Side-chain edits in a minibinder against a peptidylprolyl isomerase

Target, a peptidylprolyl isomerase: MTTVLLQTTMGDVKIELLDKTMPITAGNFRKLVGQGFYDGTIFHRVIPNFMIQGGDPEGTGMGGPGYSIKDELPPNNRNARGTISMANAGPNTGGSQFFINVVDNFRLDRKHPVFGRVVSGMEVVDAISRASKDDKDRPRTKIEIRKASVLP

Starting binder, 75 residues: MNLSMEEKIRLVDGLDKELKEILKEIEEKGPSEELKEALAKKRKVVEIYAEMGILKRYTSDLDYYVDFLEDYLSK

Structure prediction before any mutation:
């Protein structure tokens, strides 16, 4: 199990990846972390009692890594509170954008592959979800991933 | 293309606003059959926009916002 550290402007979040069961989705996230892809990206969409979303290098919600991966949707895929899952623009369009579930969002299970879970810093995730935001759910004060790294 | 980019943005922005109004009403007055029926109609609109390919990522964000509201109404 790979652990990723997200050092955010609101605190640290540690995420354990589902490397064995979600090799495409977790492997893609780990690769992008290792490349520094997420450093300086923001949580561009935050909704209390739902989720926080980030991982767009453009910060608009429209961007990605320039490629797509297929959806890994095993029968036990579960968008429980504290899981990290792949955002998309329809089937098989996952790239770099992800969201972290603030509550159980099981209606998403058929569309959004879960590839890890928060093992530390869930209170930081909750606080990000409640940040002051505009009418498009964008935080009024930028909430940034200063550094994402694979932990030894 | 029948719709300009500005028209597409207005359609999806309008749907976003309507969904947020449903959330506000749930929080203020609690769930109701009227709200469930209203949300079901918005579900169909999201599905139409998705089929038409209107602003695919934004429409997808609203698709799972509808999923969120459906769950919220079932509590």
């Amino acid at each position: 199990m790979t652990t990723v550290l997200l050092q955010t402007t609101m605190g640290d979040v540690k995420i354990e990846l589902l490397d064995k069961t979600m090799p495409i989705t977790a492997g893609n996230f780990r690769k992008l972390v290792g490349q520094g892809f997420y450093d300086g990206t923001i949580f561009h969409r935050v909704i209390p009692n739902f989720m926080i979303q980030g991982g767009d290098p453009e910060g608009t919600g429209m961007g990605g890594p320039g490629y797509s991966i297929k959806d890994e949707l095993p029968p036990n895929n579960r968008n429980a509170r504290g899981t990290i899952s792949m955002a998309n623009a329809g089937p098989n369009t996952g790239g770099s954008q992800f969201f972290i579930n603030v509550v159980d969002n099981f209606r998403l299970d058929r569309k959004h592959p879960v590839f890890g879970r928060v093992v530390s810093g869930m209170e930081v995730v909750d606080a990000i979800s409640r940040a002051s935001k505009d009418d498009k759910d964008r935080p009024r004060t930028k909430i940034e991933i200063r550094k994402a790294s694979v932990l030894p | 293309m029948n719709l300009s980019m500005e028209e597409k943005i207005r359609l999806v922005d309008g749907l976003d606003k309507e969904l947020k109004e449903i959330l506000k009403e749930i929080e203020e007055k609690g769930p109701s059959e009227e709200l469930k029926e209203a949300l079901a109609k918005k579900r169909k609109v999201v599905e139409i926009y998705a089929e038409m390919g209107i602003l695919k990522r934004y429409t997808s964000d609203l698709d799972y916002y509808v999923d969120f509201l459906e769950d919220y109404l079932s509590k």

The target site has a hydrophobic patch formed by I47, F50, M51, F99 and L108, with H112 alongside. Around it lie the positively charged R45, R107 and K111, and loops carrying G61 to G63, N88 and A89, and D135 to D137. The binder meets this site mainly through helix 3, while helix 1 reaches the target's K136 and D137.

All structures and outcomes here come from computation, and none has been measured. Each round makes one edit to the working design, the best sequence so far, and is judged against it.

Round 1. What does K20R do to the strength of the complex? Result: It is predicted to weaken it, and the edit is dropped. K20, on helix 1, forms a salt bridge with the target's D137. Arginine keeps the positive charge, yet the variant cannot be placed reliably on the target. Charge alone is apparently not enough, and the broader arginine tip may fit less well beside this loop.

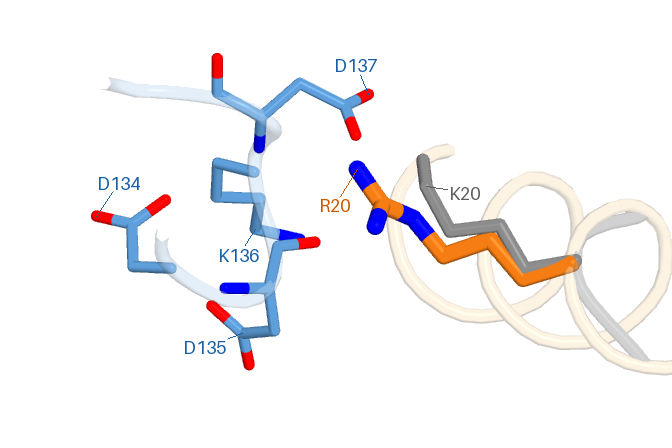
K20R laid onto the earlier design's pose, with the old side chain in gray, the new one in orange and target residues D134 to D137 in blue. Each close-up shows one of several predicted models, with close polar atoms joined by dashes; the discussion ignores those that don't recur across predictions.

Round 2. How does D67N affect complex formation with the target? Result: Complex formation is predicted to be strongly disfavoured, so D67 stays. This helix 3 aspartate rests against the target's R107 and L108. Asparagine is of similar size but neutral, and the variant has no dependable modelled position. It may give up attraction to R107 while still pressing a polar group against the leucine.

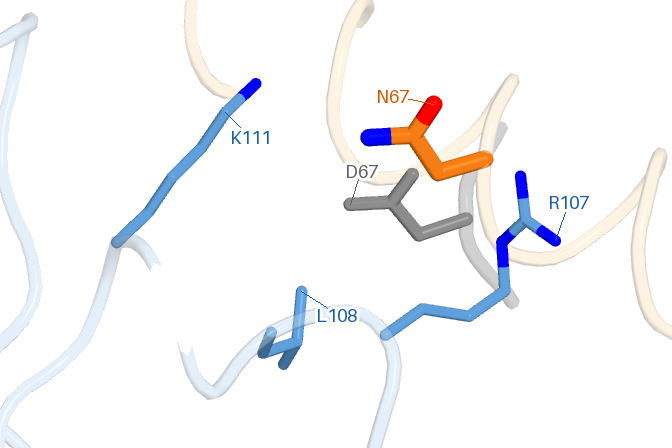
D67N beside target residues R107, L108 and K111.

Round 3. Suppose D71V is introduced. What happens to binding? Result: Predicted binding decreases sharply, and the edit is set aside. D71, on helix 3, only grazes the target's D104 and R107, and how the valine variant would dock is uncertain. Such light contact does not explain so large a loss. Removing a negative charge near R107 could contribute, as could valine's poor fit in helices.

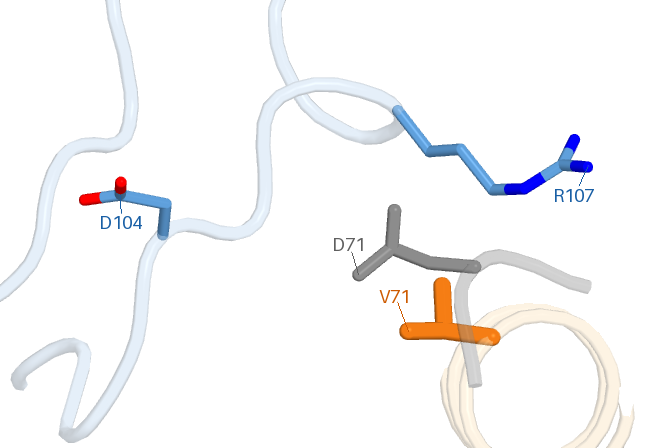
D71V with target residues D104 and R107.

Round 4. Does Y65R compromise recognition of the target? Result: Yes, predicted recognition is severely compromised, and Y65 is retained. Its ring extends from helix 3 to lie against the target's I47. With arginine, no clear binding arrangement emerges. A likely reason is that a flexible, charged chain covers isoleucine poorly and brings positive charge toward the target's R45.

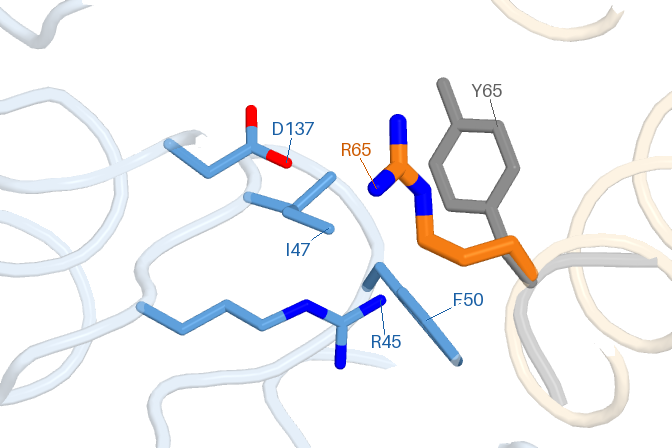
Y65R laid onto the earlier design's pose, near target residues R45, I47, F50 and D137.

Round 5. What does R57F do to the strength of the complex? Result: It is predicted to weaken it greatly, leaving the working design unchanged. R57, on helix 3, nestles against the target's G61, M62, N88 and A89. The phenylalanine variant finds no convincing placement. These loops offer polar backbone groups, which probably suit a flexible hydrogen-bond donor better than a rigid, nonpolar ring.

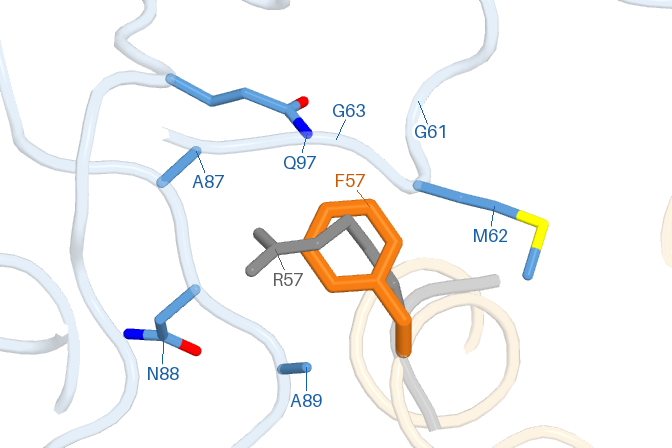
R57F among target residues G61, M62, N88, A89 and Q97.

Round 6. How does D16F affect complex formation? Result: Complex formation is predicted to be heavily disfavoured, and the edit is discarded. D16, on helix 1, makes only faint contact with the target's D135 and K136, and the variant's position on the target is unresolved. The contacts say little about the cause, though a bulky hydrophobic ring seems a poor partner for this charged loop.

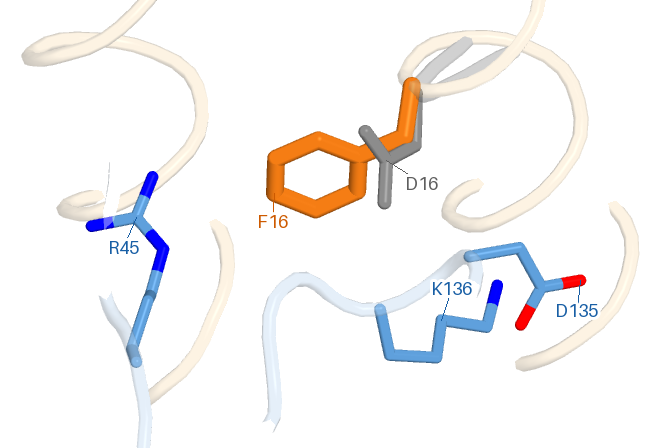
D16F laid onto the earlier design's pose, with target residues R45, D135 and K136.

Round 7. If R57I is introduced, what happens to binding? Result: Binding is expected to decrease steeply, so R57 remains. Isoleucine replaces the arginine that lies along the target's G61, M62, N88 and A89, and no trustworthy complex results. This shorter, branched side chain presumably lacks the reach and the polar tip needed between the loops.

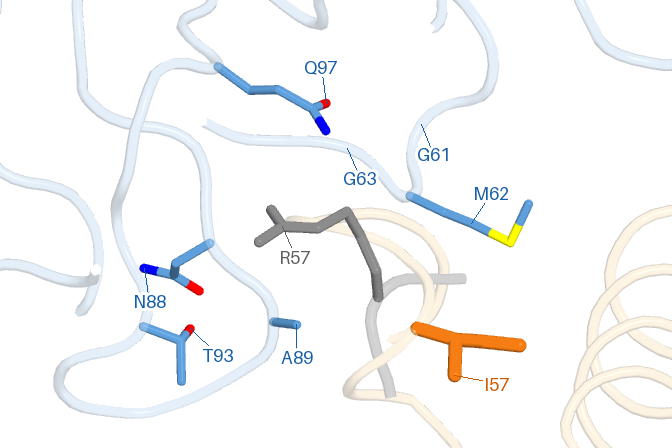
R57I with target residues G61, M62, N88, A89 and T93.

Round 8. Does D67A compromise recognition of the target? Result: No, predicted recognition improves greatly, and D67A enters the working design. Where aspartate pressed against the target's R107 and L108, alanine just brushes them. The binder's D71 now settles against R107, while its D16 comes near the like-charged target D137. Since asparagine fared badly here, removing the charge cannot be the whole explanation. A small, nonpolar, helix-favouring residue probably lets this stretch of helix 3 sit more comfortably.

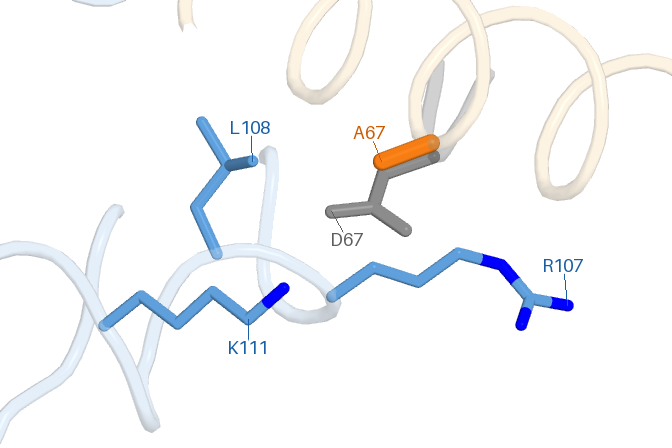
D67A beside target residues R107, L108 and K111.

Round 9. What does Y72Q do to the strength of the complex? Result: It is predicted to strengthen it, and Y72Q is carried forward with D67A. Y72, near the end of helix 3, has no consistent target partner, whereas glutamine lightly touches the target's N49. The close approach of binder D16 to target D137 also disappears. A flexible amide may suit this polar edge, although the new contact is too slight to explain the gain with certainty.

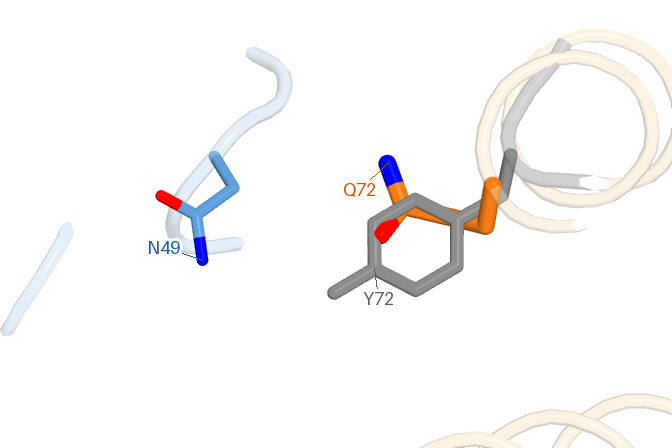
Y72Q next to target residue N49.

Round 10. How does F68Q affect complex formation? Result: Complex formation is predicted to be strongly disfavoured, and F68 is kept. This helix 3 phenylalanine covers the target's I47 and F50. With glutamine, the binder cannot be docked with any certainty. A polar amide is probably a poor substitute for a ring on this hydrophobic surface.

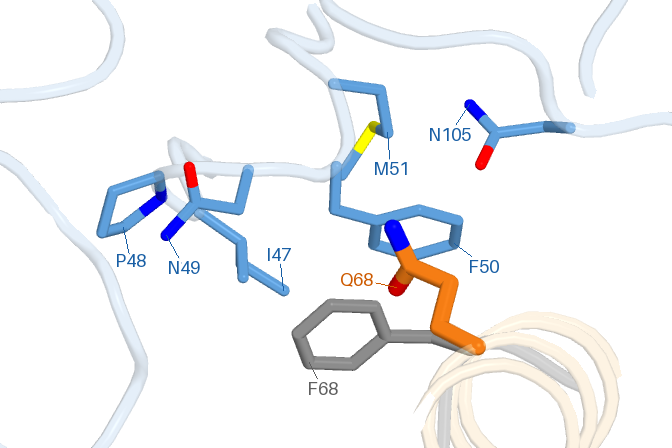
F68Q laid onto the earlier design's pose, facing target residues I47 to M51.

Round 11. Suppose R57S is introduced. What happens to binding? Result: Predicted binding drops sharply, and the edit goes no further. In the working design, R57 lies against the target's G61, M62 and A89 and forms a hydrogen bond with the N88 backbone. The serine variant has no well-defined placement. Serine is polar but short, which suggests that this position needs length as well as hydrogen-bonding ability.

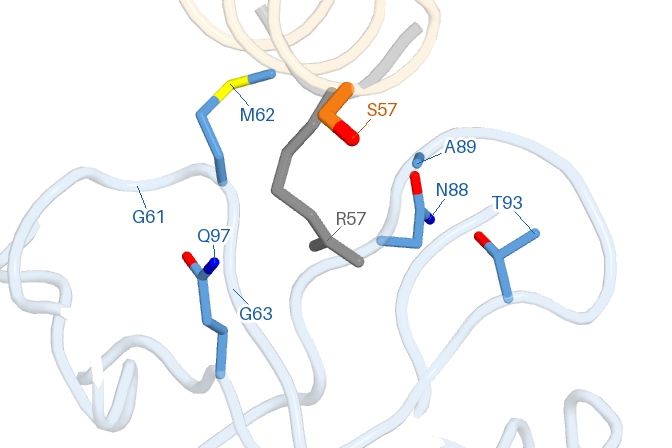
R57S laid onto the earlier design's pose, among target residues G61, M62, N88 and A89.

Round 12. Does E70I compromise recognition of the target? Result: Yes, recognition is predicted to suffer greatly, so E70 stays. This helix 3 glutamate leans on the target's R107, with which it forms a salt bridge in the starting design. Isoleucine leaves the binding geometry in doubt. A flexible, acidic side chain likely complements the arginine better than a branched hydrocarbon does.

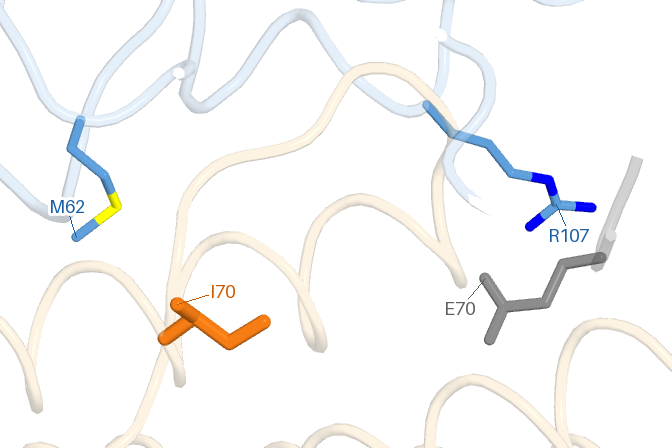
E70I laid onto the earlier design's pose, with target residues M62 and R107.

Round 13. What does F68Y do to the strength of the complex? Result: It weakens the modelled complex greatly and is not adopted. Phenylalanine contacts the target's I47 and F50, whereas tyrosine contacts N49 and F50. Elsewhere, binder Y65 reaches target F50, binder R57 hydrogen-bonds to the backbone of target T93, and binder D16 again nears the like-charged target D137. The added hydroxyl may draw the ring away from I47, at a cost the new contacts do not repay.

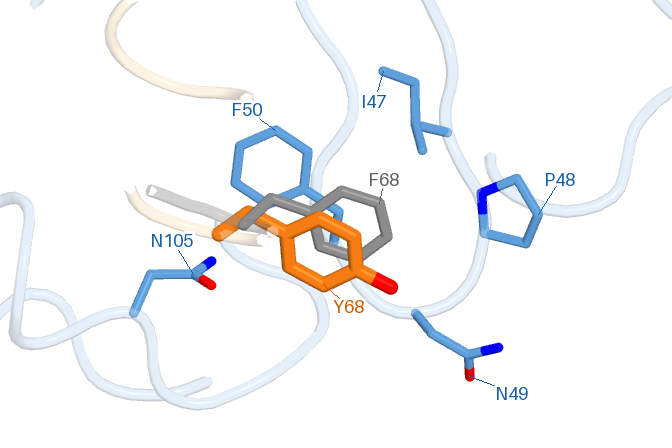
F68Y facing target residues I47, N49, F50 and N105.

Round 14. How does F68A affect complex formation? Result: Complex formation is predicted to be much less favourable, and the working design is unchanged. Alanine removes the ring that covers the target's I47 and F50, and the variant yields no reliable arrangement. Taken with the glutamine and tyrosine variants, this suggests that position 68 needs both bulk and a wholly nonpolar side chain.

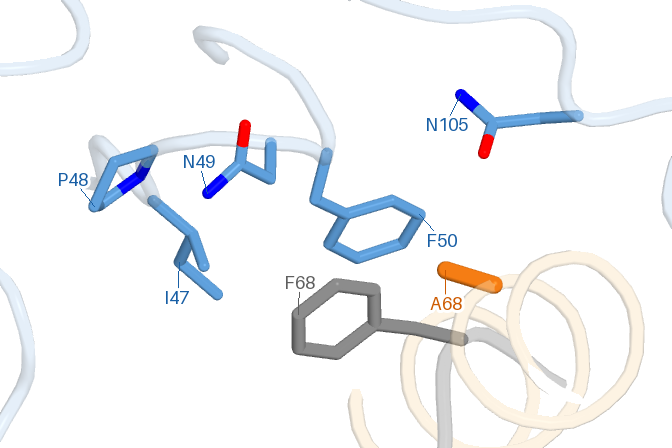
F68A with target residues I47 to F50 and N105.

Round 15. If Q72H is introduced, what happens to binding? Result: Predicted binding decreases, so Q72 is retained. Histidine loses glutamine's light touch on the target's N49. Target K136 loses its salt bridge with binder D16 and its hydrogen bond with binder Y58, and D16 approaches the like-charged target D137. The binder's R57 and Y58 gain hydrogen bonds to the target backbone at T93 and T60, respectively. These distant changes suggest a shift of the whole binder that spoils its pairing with the charged loop.

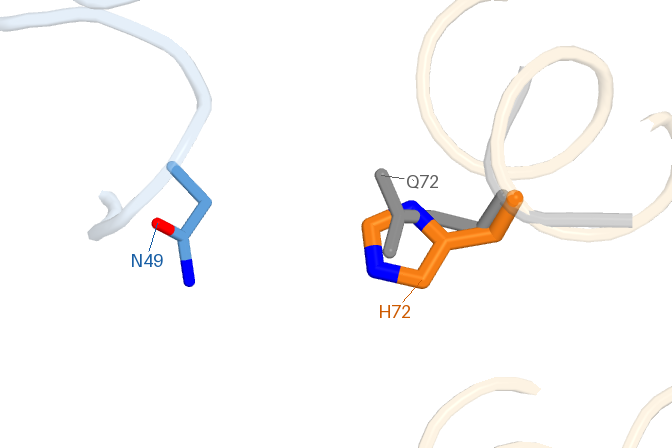
Q72H next to target residue N49.

Round 16. Does Y64M compromise recognition of the target? Result: No, predicted recognition improves, and Y64M joins the working design. Y64, in the middle of helix 3, sits against the target's F50, A87, F99 and H112 and hydrogen-bonds to the N88 backbone. Methionine keeps F50, F99 and H112, gives up A87 and the hydrogen bond, and adds M51 and L108. Binder R57 also loses touch with target G61. A flexible, nonpolar chain seems to fit the hydrophobic patch well enough to outweigh these losses.

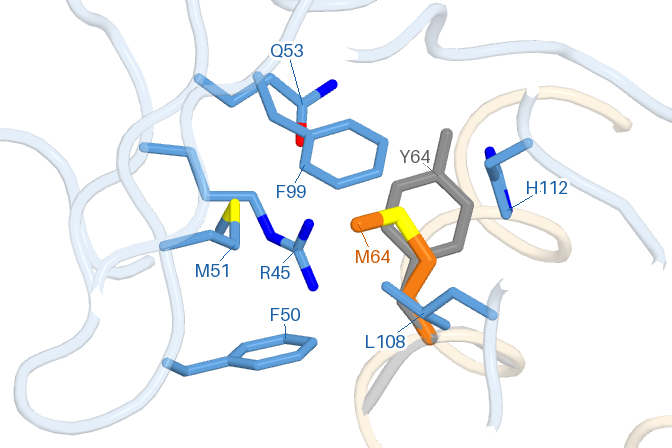
Y64M among target residues F50, M51, F99, L108 and H112.

Round 17. What does D61W do to the strength of the complex? Result: It is predicted to weaken it, and D61 is kept. At this helix 3 position, both residues rest against the target's R45 and hydrogen-bond to it through their backbone, but only aspartate makes a salt bridge. With tryptophan, binder Y58 gains contact with target M62, and the binder's T59 backbone hydrogen-bonds to target Q53 and G61. Meanwhile, binder K56 and R57 leave target A89, and binder D16 loses its salt bridge with target K136. The lost charge pairs, and a shift to accommodate the large ring, probably explain the decline.

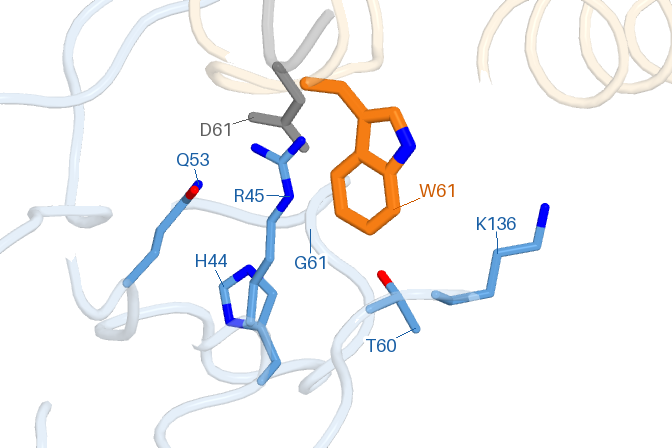
D61W with target residues R45, Q53, G61 and K136.

The best design overall carries Y64M, D67A and Y72Q. It is predicted to bind far better than the start, and its interface is modelled with confidence.

Final binder: MNLSMEEKIRLVDGLDKELKEILKEIEEKGPSEELKEALAKKRKVVEIYAEMGILKRYTSDLDMYVAFLEDQLSK

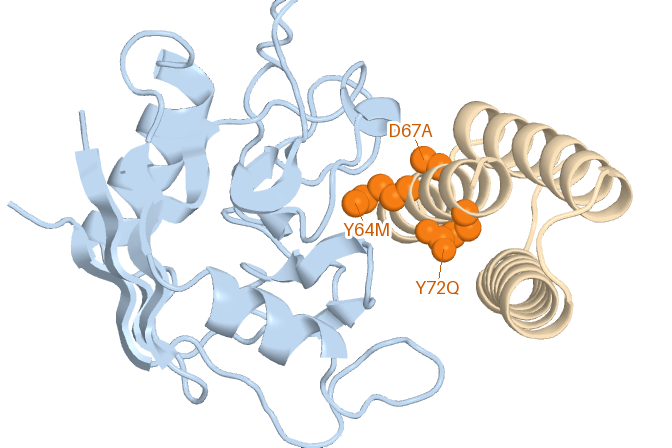
The whole final complex, with the target in pale blue, the binder in pale orange and the side chains changed by Y64M, D67A and Y72Q as orange spheres.

Against this target, the predictions favour a hydrophobic centre on helix 3. They prefer methionine to tyrosine at binder position 64, against the target's F50, M51, F99, L108 and H112. Beside it, they favour tyrosine at 65 on target I47, phenylalanine at 68 across target I47 and F50, and a small alanine at 67 next to target R107.

Around that centre, they favour polar and complementary charged residues. On helix 3, these are a long arginine at 57 between the target loops, aspartate at 61 for target R45, acidic residues at 70 and 71 for target R107, and glutamine at 72 on the edge. On helix 1, D16 and K20 pair with the target's K136 and D137. The binder's D13, S60 and D63 also engage target K136, N88 and K111, respectively, though no round tests them.

The predictions argue against hydrophobic replacements at binder positions 16, 57, 61, 70 and 71, a short side chain at 57, arginine at 65, and a smaller or more polar residue at 68. Even conservative edits call for care, since K20R, D67N and F68Y all lower predicted binding.